The target was an LLM class flavin-dependent oxidoreductase from Nocardiopsaceae bacterium YIM 96095.

Target sequence: MFRMASPDETLRRVDGVRERAGSRVDALEFNVLLQAVLVTDDAEAKAAELATVFAHTGLDTARRVLDSPYVLVGTAEENARKLLANRERYGFGYVTTHGPGRDALAEVIPHARRLAEES

Starting nanobody, numbered sequentially: QVQLVESGGGLVQPGGSLRLSCVASGFTLSGSVLNWFRQAPGKEREFVAGVNWDNGITYYADSVKGRFTVSRDDAKNTVYLQMNSLKPEDTGVYYCKRSIIFSNESLWGQGTQVTVSS

Predicted structure:
Amino acid sequence: MFRMASPDETLRRVDGVRERAGSRVDALEFNVLLQAVLVTDDAEAKAAELATVFAHTGLDTARRVLDSPYVLVGTAEENARKLLANRERYGFGYVTTHGPGRDALAEVIPHARRLAEES
Amino acid sequence: QVQLVESGGGLVQPGGSLRLSCVASGFTLSGSVLNWFRQAPGKEREFVAGVNWDNGITYYADSVKGRFTVSRDDAKNTVYLQMNSLKPEDTGVYYCKRSIIFSNESLWGQGTQVTVSS
């Protein structure tokens, strides 16, 4: 059964890889397959819906879904901010998603690019 | 024709109860969630409660946990919202929404008015 790592577990895994990389740590980029990407004004409701199908992975509440590094649910701007925050925290350098989320991710990326330019 | 029709709204005193119904017609509910939302005048629509049609798992906004219960009747393609211990802040138009999981595809009902007032 596939389990999605919590934010803390994800960070511990990434930090472990960084420590083992030694002098190559600056060359590391982490690929991530996002399990869901949805652009919506109703993030709480959609997260609760997703929790009903992600429960077996450990994401069994709306809060856990919303906090997951592997899920983007919110407005395009909210998702872009989370994408950038996850890039900074976890080193996610290349982000992909399943087919149903492709159009949503494509909508998010321009917002993320704009926000990165402003910082 | 594909639609959702809510009913059961009305005027009730604080502490009272109402049961709302949402009847789906013209389609099957497989692969769907059915959510209740509400909107008070001058406020944004807010999520209330819902159910995954396939597995029966229900979920609730914190503001209604313990007071509201979602249930379904498979034979009638109907979702119910039992509202107990009603408060004035529960006043609003209650909407039923069908969503497809992993998608923004959705269908809204027309809404039914709930007024909680002494």
């Amino acid at each position: 059964m596939f389990r999605m790592a919590s934010p803390d577990e994800t960070l511990r895994r990434v930090d472990g890889v960084r420590e083992r990389a030694g002098s190559r740590v600056d060359a590391l980029e982490f690929n991530v397959l996002l399990q869901a990407v949805l652009v919506t004004d109703d993030a709480e409701a959609k997260a609760a819906e997703l929790a009903t199908v992600f429960a077996h992975t450990g994401l069994d509440t709306a809060r856990r879904v919303l906090d997951s590094p592997y899920v983007l649910v919110g407005t395009a701007e909210e998702n872009a901010r989370k994408l950038l925050a996850n890039r900074e925290r976890y080193g996610f350098g290349y982000v992909t998603t399943h087919g149903p989320g492709r159009d949503a991710l494509a909508e998010v990326i321009p917002h993320a690019r704009r926000l990165a330019e402003e910082s | 024709q594909v639609q959702l029709v809510e009913s059961g709204g009305g005027l009730v005193q604080p502490g009272g109860s109402l049961r709302l119904s949402c009847v789906a017609s013209g389609f099957t509910l497989s692969g769907s969630v059915l959510n209740w939302f509400r909107q008070a005048p001058g406020k944004e629509r807010e999520f209330v409660a819902g159910v995954n049609w396939d597995n029966g798992i229900t979920y609730y906004a914190d503001s209604v946990k313990g007071r509201f219960t979602v249930s379904r009747d498979d034979a009638k393609n109907t979702v119910y919202l039992q509202m107990n211990s009603l408060k004035p802040e529960d006043t609003g138009v209650y909407y039923c929404k069908r969503s497809i999981i992993f998608s923004n595809e959705s269908l809204w009902g027309q809404g039914t008015q709930v007024t909680v007032s002494s």

Every structure and binding outcome here was computed, not measured.

In the first round, the N52G/K97I/S99D variant was predicted to bind far less tightly than the starting design, and had no reliable pose. The binder's Asn52 in CDR2 had hydrogen-bonded to target Thr52, and Lys97 in CDR3 had formed a salt bridge with target Asp42. The swaps removed both side chains and put an acid near target Glu49, but their effects could not be separated.

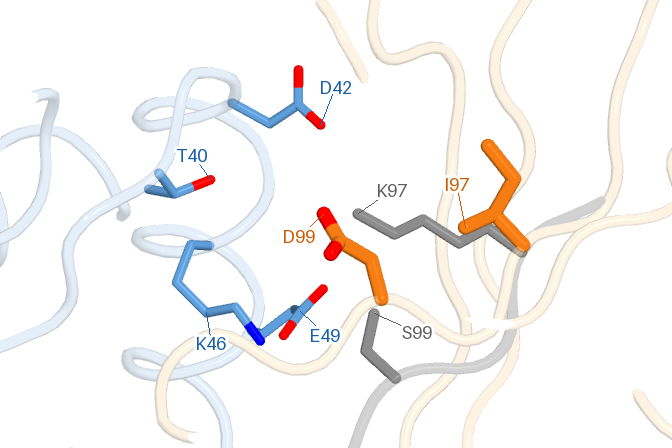
S99D and K97I are overlaid on the earlier pose near target Asp42, Lys46 and Glu49, with old side chains gray, new ones orange and target residues blue. The close-ups each come from a single predicted structure, whose polar contacts are dashed; the text goes by what most predictions agree on, which may be fewer bonds.

Predicted binding with Y59D worsened sharply. Tyr59 in CDR2 had rested against Ala48, Glu49 and Thr52 on a target helix, whereas the variant could not be placed with confidence. A short acid probably covered this surface poorly and may have been repelled by Glu49.

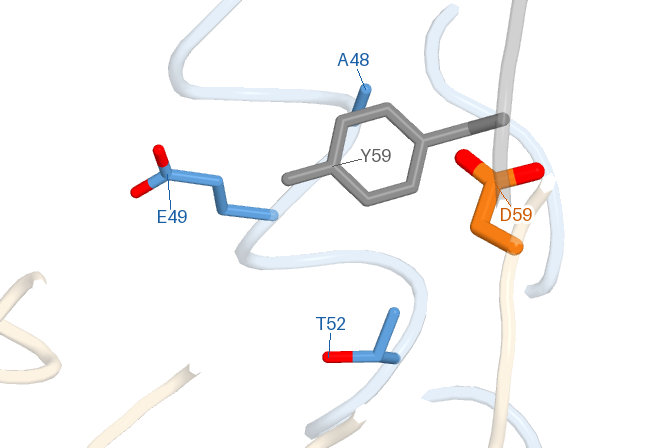
Y59D is shown with target Ala48, Glu49 and Thr52.

As a variant of the starting design, N35P was a stronger predicted binder and became the working design. Asn35 in CDR1 had hydrogen-bonded to target Glu49, which proline only grazed. The Lys97 salt bridge and the packing of framework Phe47 on target Ala45 also disappeared, so these contact changes did not explain the gain.

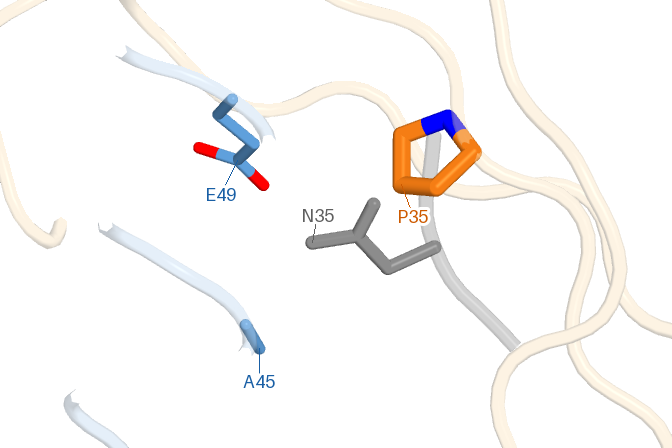
N35P is shown with target Ala45 and Glu49.

For the binder carrying F102Y, modelled association was on par with the working design, which was kept. Phe102 in CDR3 lay against a hydrophobic patch made of target Ala36, Leu50, Val53 and Phe54. Tyrosine held only Ala36 and Leu50, suggesting that partial coverage could suffice.

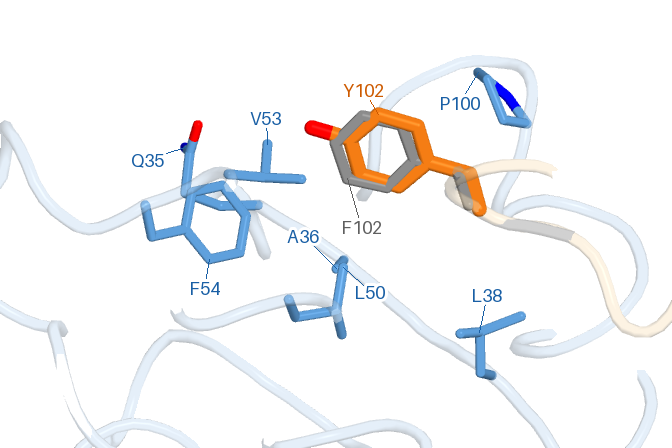
F102Y is shown with target Ala36, Leu50, Val53 and Phe54.

After N52L/Y59F/F102V, the binder showed a large loss in predicted affinity and no dependable pose. Leucine could not make Asn52's hydrogen bond to target Thr52, phenylalanine lacked Tyr59's hydroxyl, and valine had less reach than Phe102 into the hydrophobic patch. Any of these could have contributed.

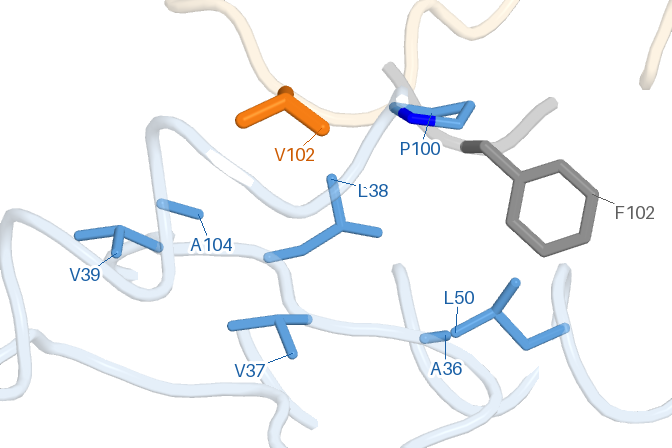
F102V is overlaid on the earlier pose near target Ala36, Leu38 and Leu50.

When Y59L was introduced, computed affinity fell steeply. Leucine touched target Ala51 and Thr52, giving up tyrosine's contacts with Ala48 and Glu49, and binder Asn52 lost its hydrogen bond to target Thr52. New contacts elsewhere, including a salt bridge from Lys97 to target Glu49, did not compensate. The ring may have helped to seat CDR2 on the helix.

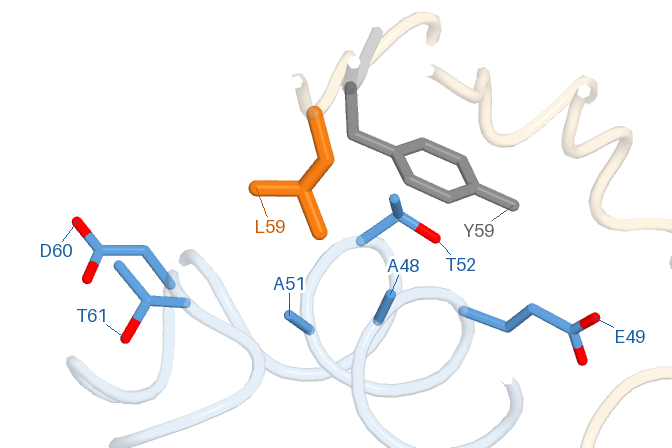
Y59L is shown with target Ala48, Glu49, Ala51 and Thr52.

The N52A/S99D/F102I variant was expected to bind much less tightly than the working design, and its placement was uncertain. Ser99 in CDR3 was by now hydrogen-bonding to target Glu49, so aspartate plausibly replaced a donor with a repelling charge. The simultaneous loss of Asn52's amide and Phe102's ring left the cause open.

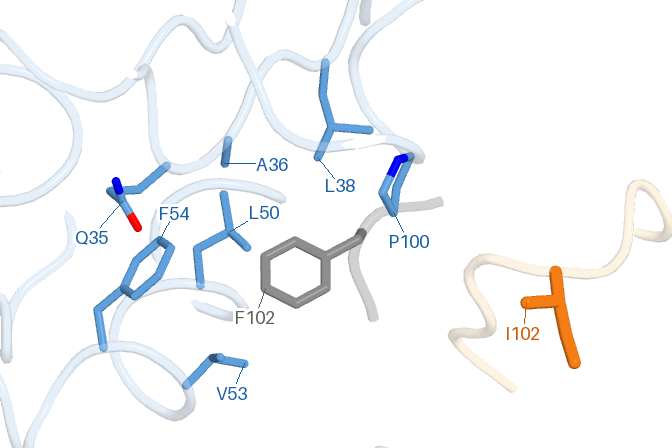
F102I is overlaid on the earlier pose near target Ala36, Leu50, Val53 and Phe54.

Modelled binding with I57E/S99P/F102Y deteriorated greatly, leaving no trustworthy pose. Glutamate put a charge where Ile57 in CDR2 had packed against target Thr52, and proline removed the Ser99 hydroxyl that bonded to target Glu49. Because F102Y alone had been tolerated, the other swaps were the likelier causes.

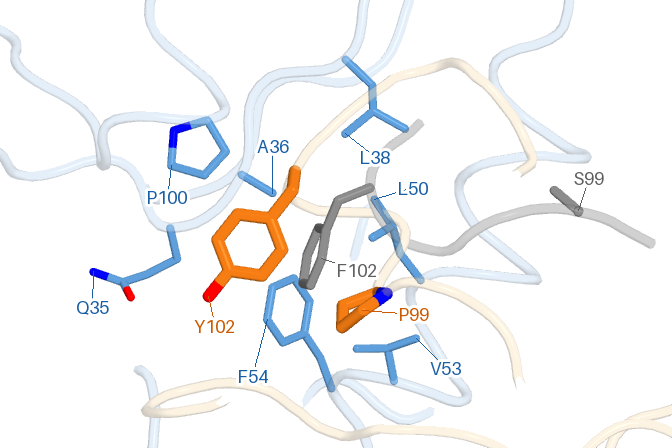
F102Y and S99P are shown in a view that includes target Ala36, Leu50, Val53 and Phe54.

As a variant of the working design, I101P was a tighter predicted binder and was carried forward alongside N35P. Proline preserved isoleucine's packing against target Val53, while the backbones of binder residues 100 and 101 gained hydrogen bonds to target Lys46. Its ring may have steadied CDR3 in a shape that presented the backbone to the lysine.

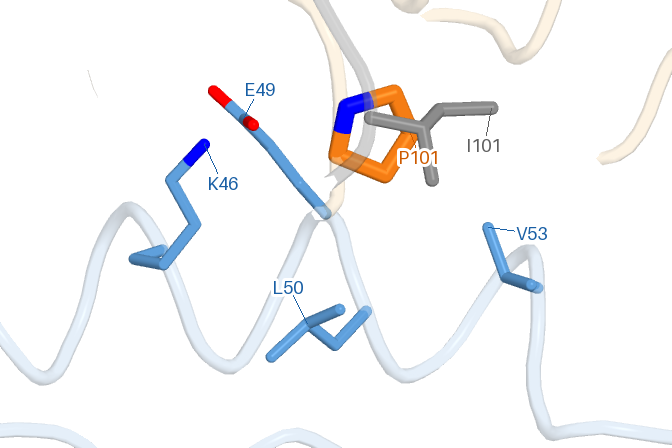
I101P is shown with target Lys46, Glu49, Leu50 and Val53.

For the binder carrying I100L, predicted association matched that of the working design, and the swap was not kept. Both residues bonded to target Lys46 through the CDR3 backbone, a contact that apparently did not depend on how the side chain branched.

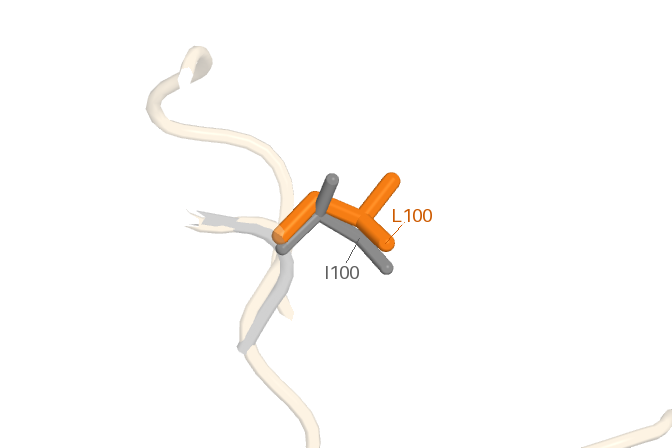
I100L is shown with no target residue close enough to draw.

After N55G/Y59R/N104F, computed affinity dropped heavily and no convincing pose emerged. Asn55 in CDR2 had hydrogen-bonded to the backbone of target Thr52, and Asn104 in CDR3 to that of Val39 on a target strand. Both amides were removed along with the Tyr59 ring, so no single swap could be blamed.

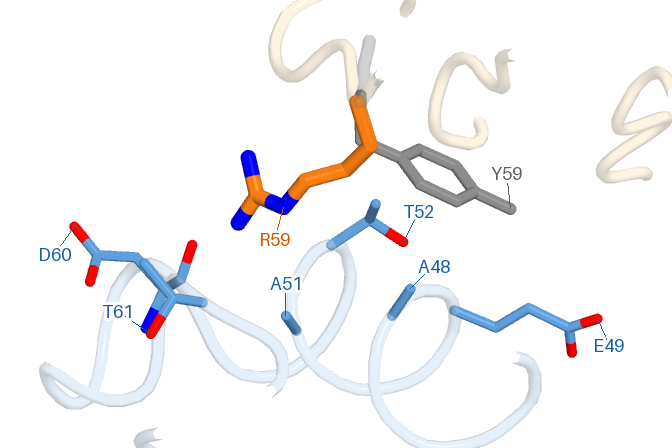
Y59R is overlaid on the earlier pose near target Ala48, Glu49 and Thr52.

With Y59M in place, predicted affinity fell. Methionine packed against target Ala48 and Thr52, just as tyrosine did in the working design, and binder Pro35, Phe37 and Phe47 gained packing. The contacts therefore did not account for the loss, though a flexible chain may have fitted the helix less well than a flat ring.

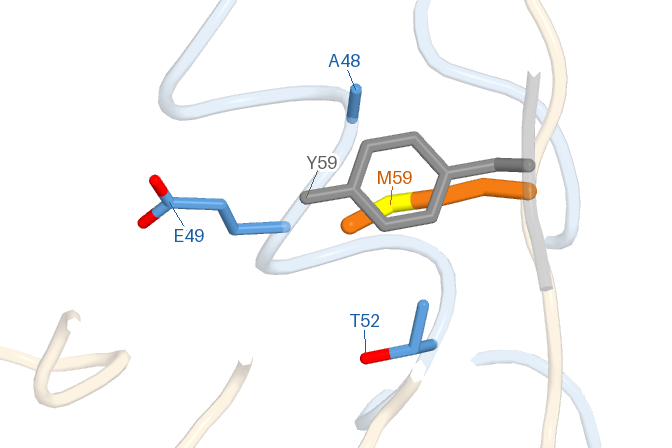
Y59M is shown with target Ala48, Glu49 and Thr52.

The I100Y variant was expected to bind about as well as the working design, which stayed unchanged. Tyrosine retained the backbone bond to target Lys46, while neighboring Pro101 traded its own bond to Lys46 for packing on target Leu50. The bulkier side chain found no contact of its own.

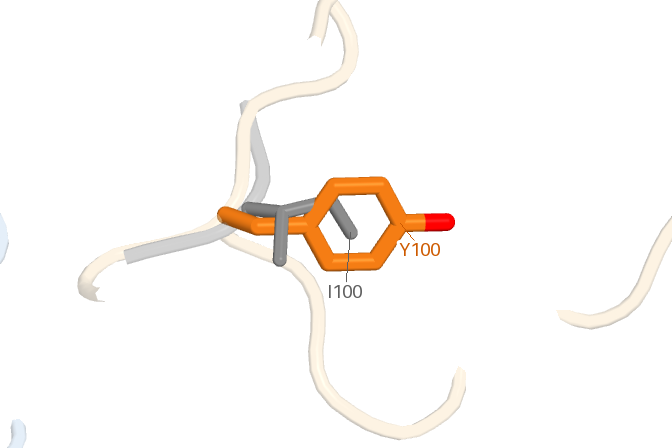
I100Y is shown with no target residue near enough to draw.

Computed binding with F102M held, and phenylalanine was retained. Methionine still reached target Leu50 and Phe54 but let go of Ala36 and Val53. Together with the tyrosine result, this suggested that the patch accepted different large, mostly nonpolar side chains.

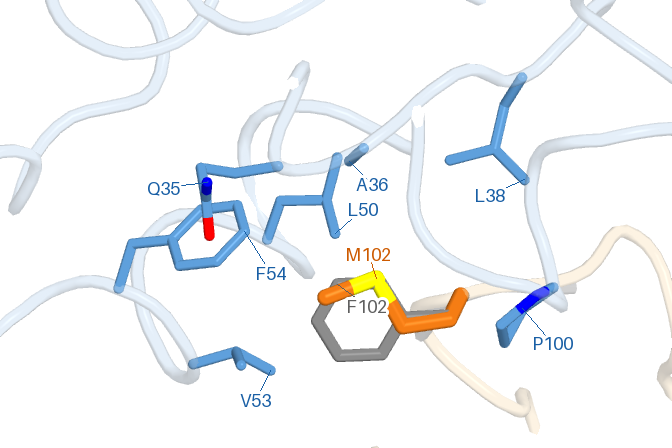
F102M is shown with target Ala36, Leu50, Val53 and Phe54.

As a variant of the working design, I100D/S103T/E105D was a stronger predicted binder, and all three CDR3 swaps were adopted. Positions 100 and 103 kept their backbone bonds to target Lys46, Pro101 lost its own, and position 105 made no lasting contact before or after. These changes did not explain the gain. Loop shape or attraction between Asp100 and the lysine might have helped, but no swap was isolated.

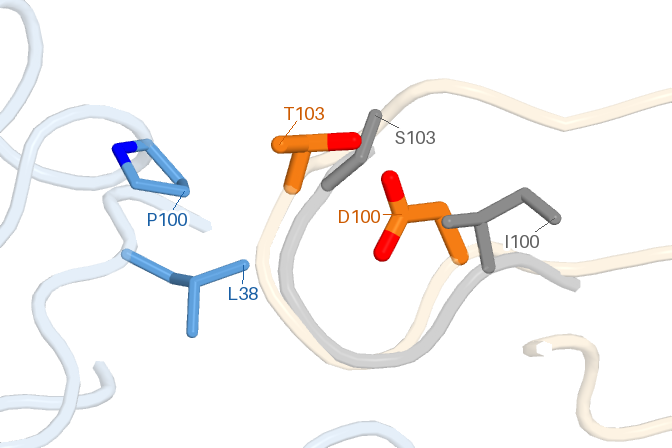
S103T and I100D are shown with target Leu38 and Pro100.

For the binder carrying T103P, modelled association was strongly disfavored relative to the working design, with no credible pose. Serine and threonine had both supported a backbone bond to target Lys46 here. Proline, which restricts the backbone and lacks an amide hydrogen, probably disturbed that arrangement.

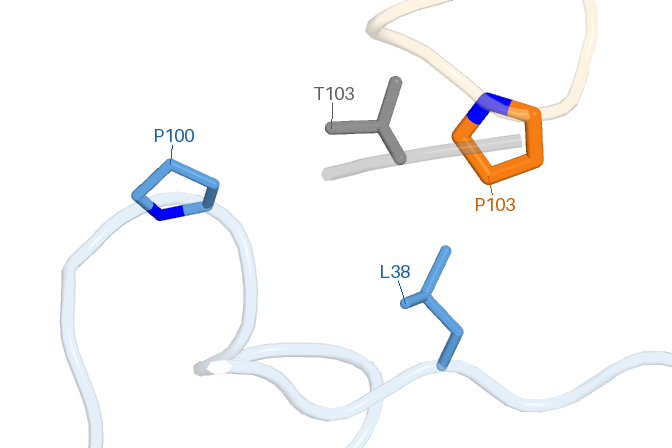
T103P is overlaid on the earlier pose near target Leu38 and Pro100.

After I57Q/Y59R/S99W, the binder showed a severe loss in predicted affinity and could not be positioned reliably. Polar side chains replaced Ile57 and Tyr59 against the target helix, and bulky tryptophan replaced Ser99, which now hydrogen-bonded to both target Lys46 and Glu49. Lost packing and crowding were each plausible causes.

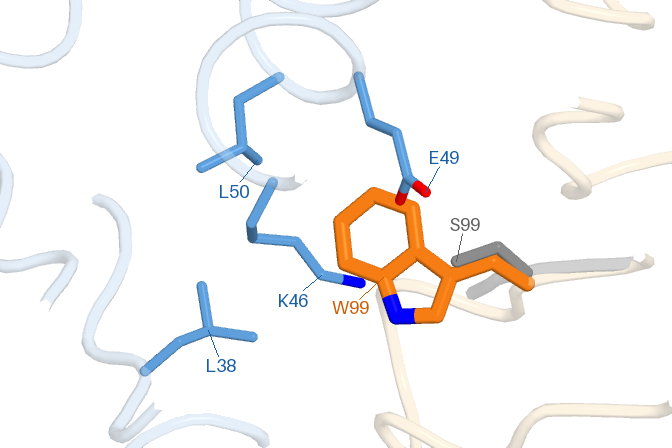
S99W is overlaid on the earlier pose near target Leu38, Lys46, Glu49 and Leu50.

The best design overall carried N35P/I100D/I101P/S103T/E105D. It had a confidently modelled interface and was predicted to bind far better than the start.

Final sequence: QVQLVESGGGLVQPGGSLRLSCVASGFTLSGSVLPWFRQAPGKEREFVAGVNWDNGITYYADSVKGRFTVSRDDAKNTVYLQMNSLKPEDTGVYYCKRSDPFTNDSLWGQGTQVTVSS

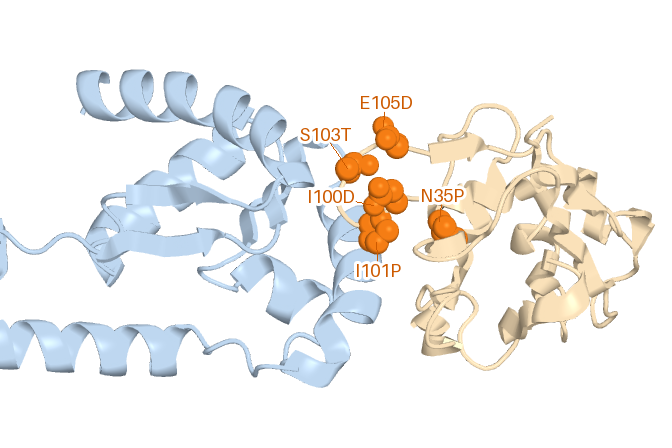
The final complex is shown with the target pale blue, the binder pale orange and the side chains that differ from the start as orange spheres.

The predictions favored a binder that covered the target helix from Lys46 to Phe54 and reached the nearby strand. In CDR2, they favored tyrosine at 59 against target Ala48 and Thr52, since aspartate, leucine and methionine each did worse. Asn52, Asn55 and Ile57 supplied hydrogen bonds and packing around target Thr52, although none was tested alone. In CDR1, Val33 packed on target Glu49, and proline was preferred to asparagine at 35.

In CDR3, the predictions favored proline at 101 against target Val53, a large, mostly nonpolar residue at 102 against the patch around target Leu50, and backbone bonds from 100 and 103 to target Lys46. Position 100 tolerated varied side chains. Small, polar Ser99 bonded to target Lys46 and Glu49, and Asn104 to the backbone of target Val39, though these too were changed only in combinations. The changes to avoid, as predicted, were replacing Tyr59, putting proline at 103, and stripping several of these polar and packing contacts at once.